# Side-chain changes in a minibinder against YffB

The site on protein YffB, from Pseudomonadota, is largely polar and charged. Its arginines and lysine lie among threonines, asparagines and an aspartate, with little hydrocarbon surface, so a binder must make up for the water it displaces from these groups.

Target sequence: MTQIFGIKNCDTIKKAKKWLDENQVEYTFHDYRVDGLDRNWLEKTESQLGWEKLLNQRGTTFRQLSDEQKHNLDRESAIELMLSAPAMIKRPVLIHNEQYFLGFKPADYEVIFNS

Starting 63-residue minibinder: MTIKEAMKEYVEKKDASALPFYRALEKGKPSKKLFIKIYDEHDLMYEYLLDKLEPEIDYILKQ

Co-folded model of the target and the binder:
Amino acid sequence: MTQIFGIKNCDTIKKAKKWLDENQVEYTFHDYRVDGLDRNWLEKTESQLGWEKLLNQRGTTFRQLSDEQKHNLDRESAIELMLSAPAMIKRPVLIHNEQYFLGFKPADYEVIFNS
Amino acid sequence: MTIKEAMKEYVEKKDASALPFYRALEKGKPSKKLFIKIYDEHDLMYEYLLDKLEPEIDYILKQ
């Protein structure tokens, strides 16, 4: 079972989908903004990947946070931020055979799907 | 280098599909709204620009 999660109109998501299609991988895509973002799912995902990796601290929303918000950042506040602003979740999240992966690089996917 | 020059470079050397973002910037000034849209829709271009011009982008996003 292969599921990819992110935001529909993002170029990285488009590249990941193209790689999966070209490699005949059957998958589902979940768009956080269209299909929703479940707290239990996000908490599970965070437990597998870690909030520090999962939260996009280079992104536009993070850079707009106050110094106090950045200073007080922890697991719980990171989860609340990602629930309120799904774009802050690094994309794509790949779940393949119950294993969790973050981001897209063709070389990484070749290892994941050819092992 | 400027944000405009870096976008032009990205469109020409990396991914021509980013052209609409370059054209929007060419007619105006960089704005927070533009960079939020770039991050949402063309995150690879966002990362390319950020790697070259982080202080400038950070300034724009904090306005």

All structures and outcomes here are computed rather than measured, with the effect of each change inferred from the predicted interface. Each mutant is made from the best design so far, and residues belong to the binder unless marked as the target's.

## 1. Glu41→Asp

Glu41→Asp, in helix 3, leaves predicted binding about the same. Glu41 makes a backbone-to-backbone hydrogen bond with target Asp11, whereas the shorter Asp only grazes target Asn9 and Asp11. Asp43 also loses its salt bridge to target Arg91, at no evident cost. The change is not kept.

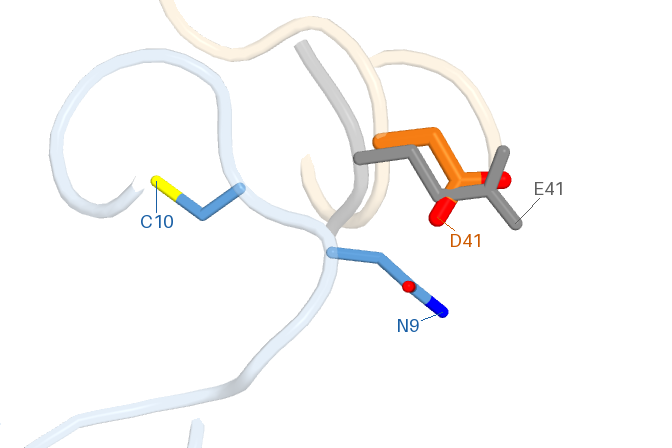
Glu41→Asp beside target Asn9 and Cys10, with the old side chain gray, the new one orange and target residues blue. Dashes in these pictures mark polar contacts in a single prediction; the text follows the consensus of the predictions, so the two can differ.

## 2. Glu47→Leu

Predicted binding is weaker with Glu47→Leu, in helix 4. Glu47 forms a salt bridge with target Arg58, which a hydrocarbon side chain cannot replace. That loss is the likely cause, though the mutant cannot be placed reliably on the target. Glu47 stays.

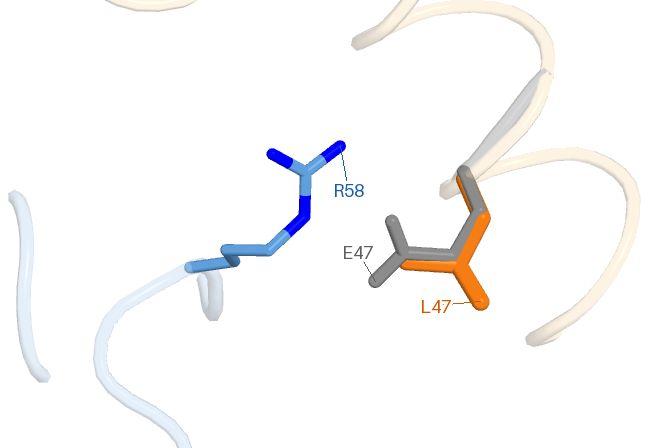
Glu47→Leu laid onto the earlier design's pose, with target Arg58.

## 3. Glu54→Gln

Glu54→Gln, in helix 5, comes out level in the prediction and is set aside. The neutral amide still rests against target Arg63 but gives up the salt bridge, and Tyr46 loses its hydrogen bond to that arginine. Asp58 also pairs with target Arg63, which may make the charge at position 54 dispensable.

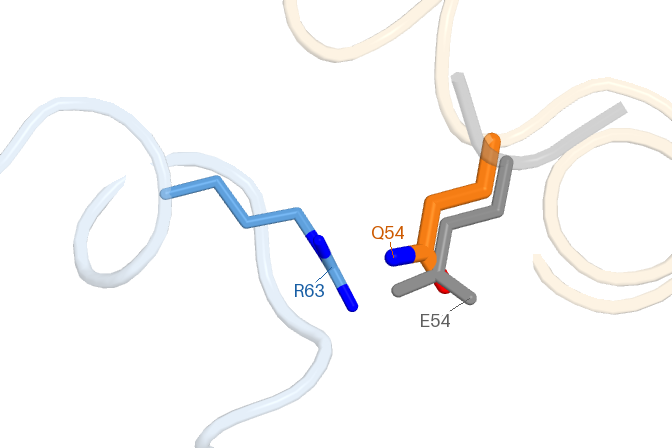
Glu54→Gln with target Arg63.

## 4. Lys52→Arg

Lys52→Arg, in helix 4, makes no appreciable difference to predicted binding. Both side chains are positive, and neither keeps a steady contact with the target. Lys52 is retained.

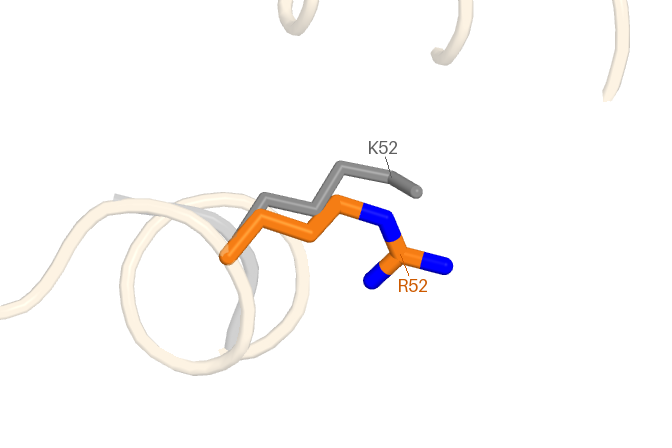
Close-up of Lys52→Arg, with no target residue near enough to draw.

## 5. His42→Ser and Leu50→Tyr

The mutant combining His42→Ser, in the loop after helix 3, with Leu50→Tyr, in helix 4, comes out behind in the prediction and is dropped. His42 touches and hydrogen-bonds to target Asp11, while Leu50 lies against target Arg58 and Arg63. Serine may be too short or tyrosine too bulky, but the new pose is uncertain and the effects cannot be separated.

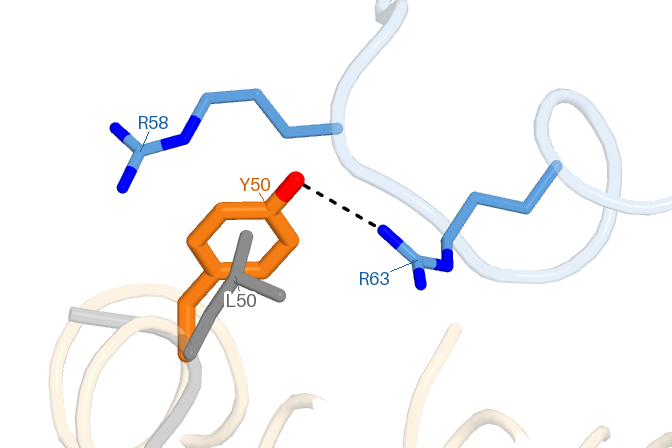
Leu50→Tyr with target Arg58 and Arg63.

## 6. Leu44→Tyr and Tyr46→Ser

Together, Leu44→Tyr and Tyr46→Ser in helix 4 weaken predicted binding. Leu44 contacts target Asp11 and Lys15. Tyr46 covers target Arg58, Gly59 and Thr60, and hydrogen-bonds to the target's Arg63 and Arg58 backbone. Losing that ring is a plausible cause, although the larger residue at 44 could contribute. No dependable pose emerges, and neither change is kept.

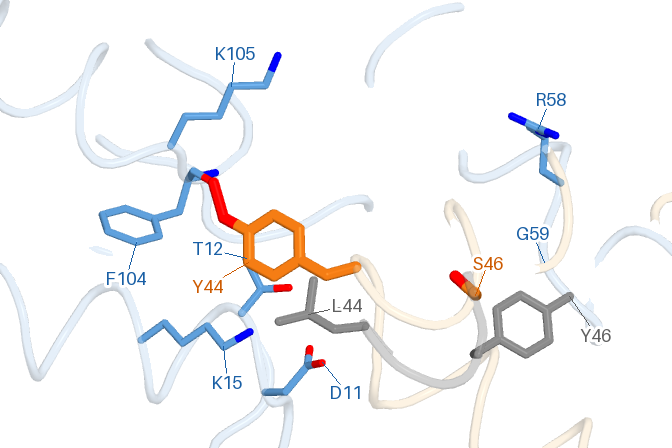
Leu44→Tyr and Tyr46→Ser among target residues including Asp11, Lys15, Arg58 and Gly59.

## 7. Ile36→Leu

With Ile36→Leu, in helix 3, predicted binding is essentially unchanged. Isoleucine only brushes target Thr60 and Gln64, while leucine settles against that threonine. The closer fit of this similarly nonpolar isomer brings no clear benefit, so Ile36 stays.

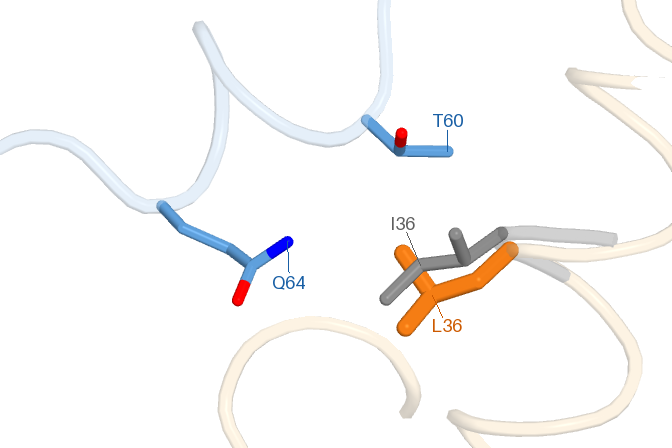
Ile36→Leu with target Thr60 and Gln64.

## 8. Tyr46→Asn

Tyr46→Asn falls behind in the prediction and is discarded. Asparagine can form hydrogen bonds but lacks the reach and flat face that tyrosine lays across target Arg58, Gly59 and Thr60. The mutant's own contacts are uncertain, but this single change suggests that the ring matters, in keeping with mutant 6.

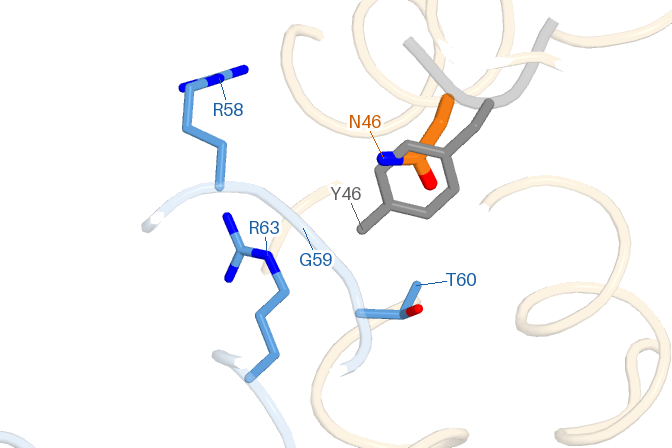
Tyr46→Asn with target Arg58, Gly59, Thr60 and Arg63.

## 9. Asp40→Ala and Lys62→Ser

Predicted binding is weaker when Asp40→Ala, in helix 3, accompanies Lys62→Ser, in helix 5. The first removes a salt bridge to target Arg33, and the second removes a positive charge near target Lys70. Relieving repulsion should be harmless, so suspicion falls on the lost acid, but the changes are not isolated and the pose is unresolved. Both are dropped.

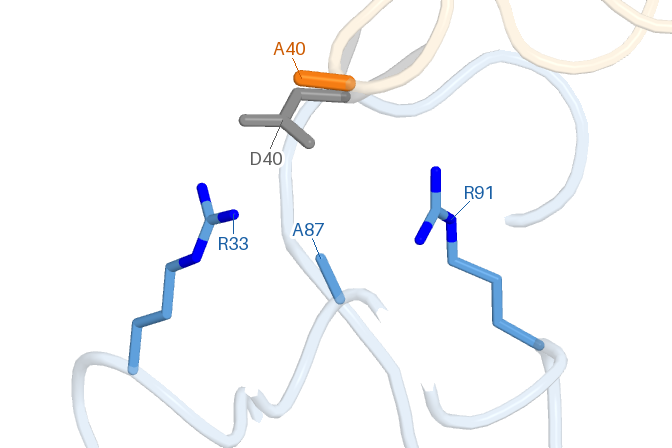
Asp40→Ala with target Arg33, Ala87 and Arg91.

## 10. His42→Lys

His42→Lys, in the loop between helices 3 and 4, comes out ahead in the prediction. Histidine's hydrogen bond to target Asp11 gives way to a salt bridge. Lysine's full positive charge probably suits this carboxylate better, especially with the binder's Asp15 and Asp43 also close to it. The gain comes even though Asp43 loses its salt bridge to target Arg91. This mutant becomes the best design so far.

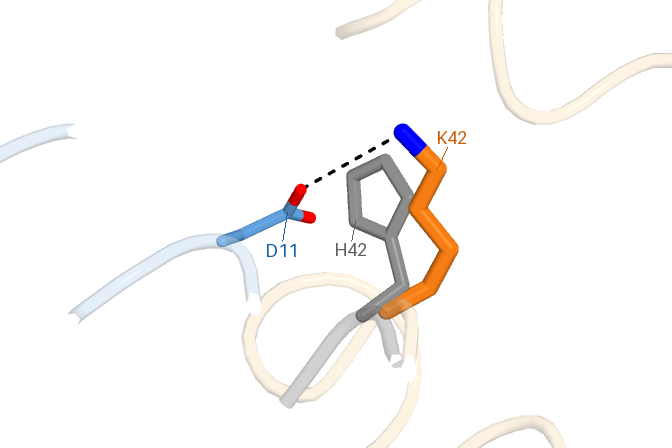
His42→Lys with target Asp11.

## 11. Ile36→Leu and Glu47→Asp

Ile36→Leu with Glu47→Asp roughly ties the best design so far in the prediction. Either isomer at 36 now lies against target Thr60, and the shorter acid at 47 still pairs with target Arg58. Read alongside mutant 2, this suggests that charge matters more than length at 47. Neither change is adopted.

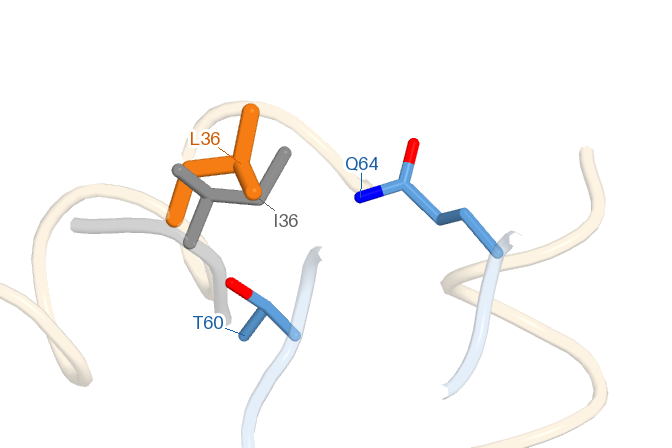
Ile36→Leu beside target Thr60 and Gln64.

## 12. Phe35→Tyr and Leu61→Glu

Pairing Phe35→Tyr, in helix 3, with Leu61→Glu, in helix 5, gives weaker predicted binding. Phe35 only skims target Thr60, while Leu61 sits against target Thr60 and Arg63. Both changes add polar groups that may be costly to bury, and without a trustworthy pose neither can be singled out. The pair is discarded.

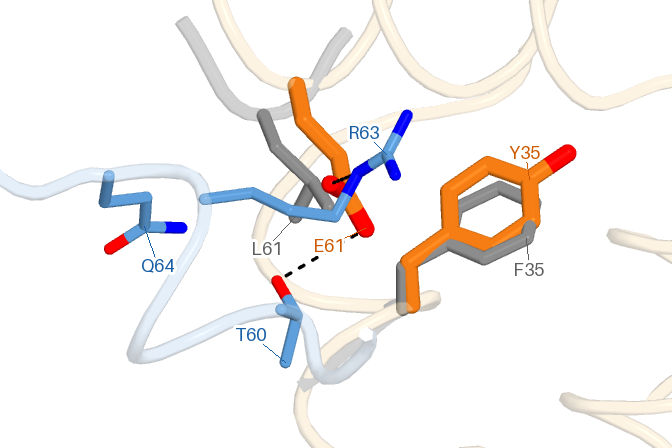
Leu61→Glu and Phe35→Tyr with target Thr60, Arg63 and Gln64.

## 13. Asp40→Glu

Predicted binding is stronger with Asp40→Glu, in helix 3. Glutamate preserves the salt bridge to target Arg33 and adds packing against target Ala87, presumably through its extra methylene group. Elsewhere, Asp43 regains a backbone hydrogen bond to target Asp11, while Lys42 loses its salt bridge there in this model. Glu40 is carried forward.

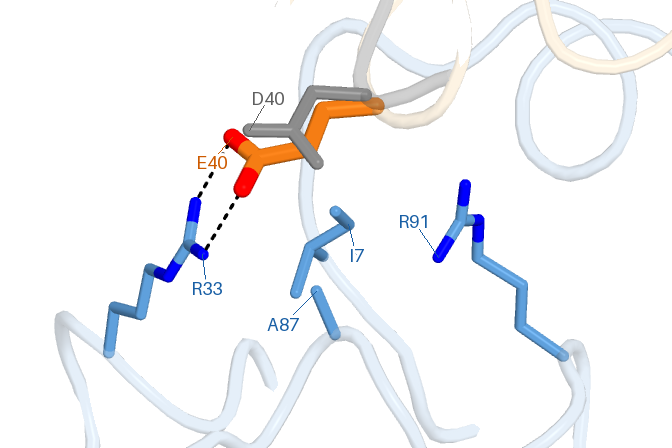
Asp40→Glu with target Ile7, Arg33, Ala87 and Arg91.

## 14. Phe35→Leu

Phe35→Leu moves ahead in the prediction and joins the best design so far. Both residues make only glancing contact with target Thr60, and Lys32 loses its packing against target Gln64, so the contacts do not explain the gain. A smaller nonpolar side chain may fit better within the binder itself.

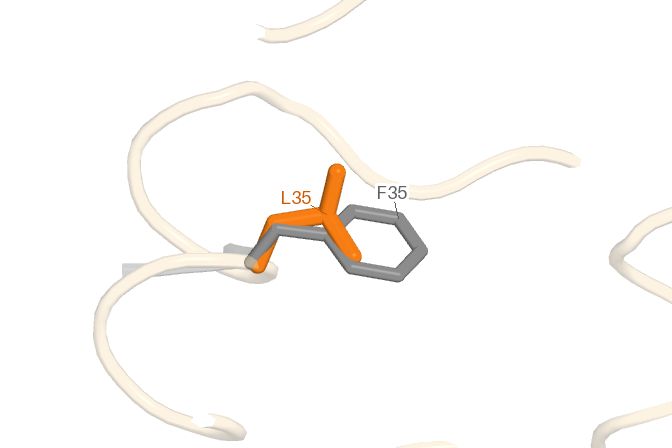
Close-up of Phe35→Leu, with no target residue near enough to draw.

## 15. Glu41→Gln

Glu41→Gln has little effect on predicted binding and is not kept. The hydrogen bond to target Asp11 persists, as expected for a bond between backbones. The side-chain charge appears unimportant here.

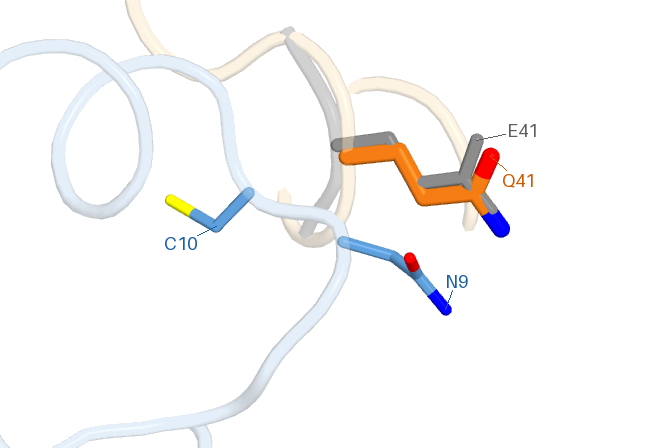
Glu41→Gln with target Asn9 and Cys10.

## 16. Leu44→Glu and Leu53→Asn

Leu44→Glu, in helix 4, and Leu53→Asn, in the following loop, together strengthen predicted binding. Leu44 by now scarcely reaches target Lys15, whereas glutamate forms a salt bridge with it. Tyr46 also gains a hydrogen bond to target Arg63. Neither residue at 53 holds a target contact, so the new charge pair is the likelier explanation, though it is not tested alone. Both changes are carried forward.

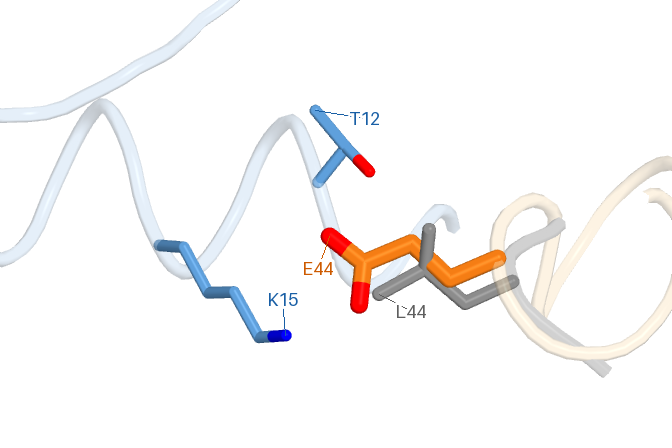
Leu44→Glu with target Thr12 and Lys15.

## 17. Leu35→Ser

With Leu35→Ser, predicted binding is far weaker. Serine hydrogen-bonds to target Thr60, which leucine only grazes, yet Tyr46 loses its packing against target Arg58 and Thr60 and its hydrogen bond to target Arg63. Nonpolar bulk at 35 may help hold Tyr46 in place, a role that a new hydrogen bond cannot fill. Leu35 stays.

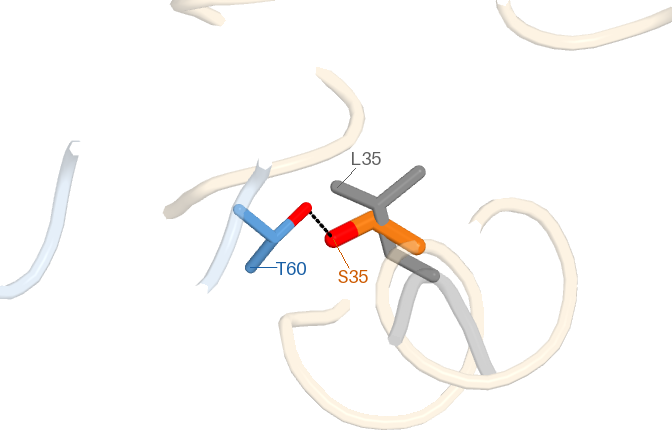
Leu35→Ser with target Thr60.

## 18. Met45→Phe

Met45→Phe, in helix 4, finishes about even in the prediction. Neither residue engages the target consistently. Lys42 loses its packing against target Asp11 and Tyr46 its hydrogen bond to target Arg63, without a clear penalty. The change is not adopted.

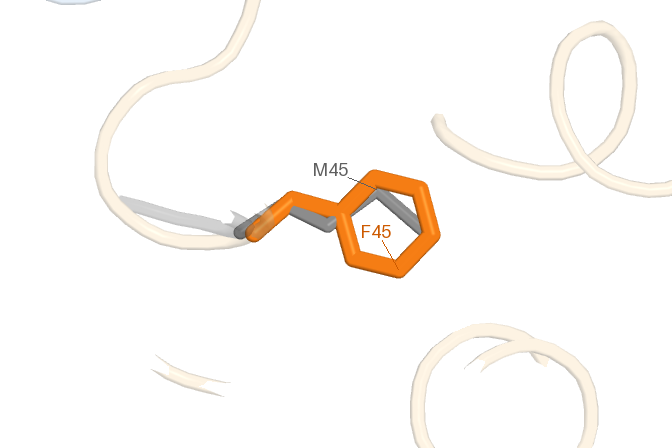
Close-up of Met45→Phe, with no target residue near enough to draw.

## The final design and what the predictions favor

Mutant 16 is the best design overall, carrying Phe35→Leu, Asp40→Glu, His42→Lys, Leu44→Glu and Leu53→Asn. Its predicted binding is far stronger than that of the starting design, and its interface is modelled with confidence.

Final sequence: MTIKEAMKEYVEKKDASALPFYRALEKGKPSKKLLIKIYEEKDEMYEYLLDKNEPEIDYILKQ

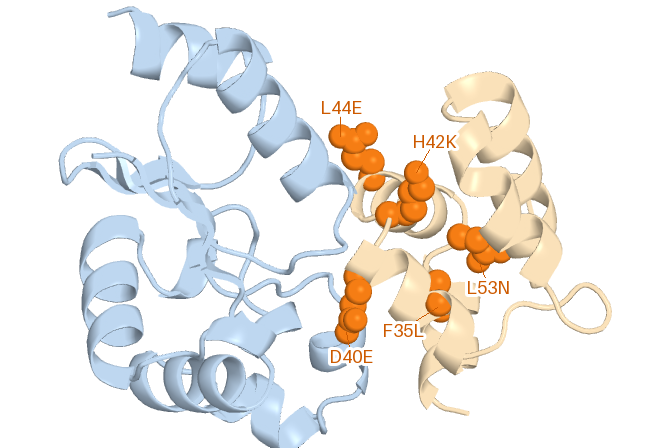
The final complex, with the target pale blue, the binder pale orange and side chains that differ from the start as orange spheres.

The predictions favor an aromatic center surrounded by complementary charges. Tyr46 lies across target Arg58, Gly59 and Thr60. Tyr39, which is never varied, contacts target Asn56, Gly59, Thr60 and Ala87. Leu50 and Leu61 add nonpolar packing around target Arg63, although each is changed only as part of a pair.

Around this center, the favored residues are glutamate at 40 for target Arg33, lysine at 42 for target Asp11 (a salt bridge again in the final model), either acid at 47 for target Arg58, and probably glutamate at 44 for target Lys15. Leucine is preferred at 35 despite its slight target contact. Positions 36, 41, 45, 52 and 54 tolerate the conservative changes tried.

The predictions argue against replacing Tyr46 or Leu35 with a small polar residue, trading the acid at 47 for a hydrocarbon and, less certainly, removing the acid at 40.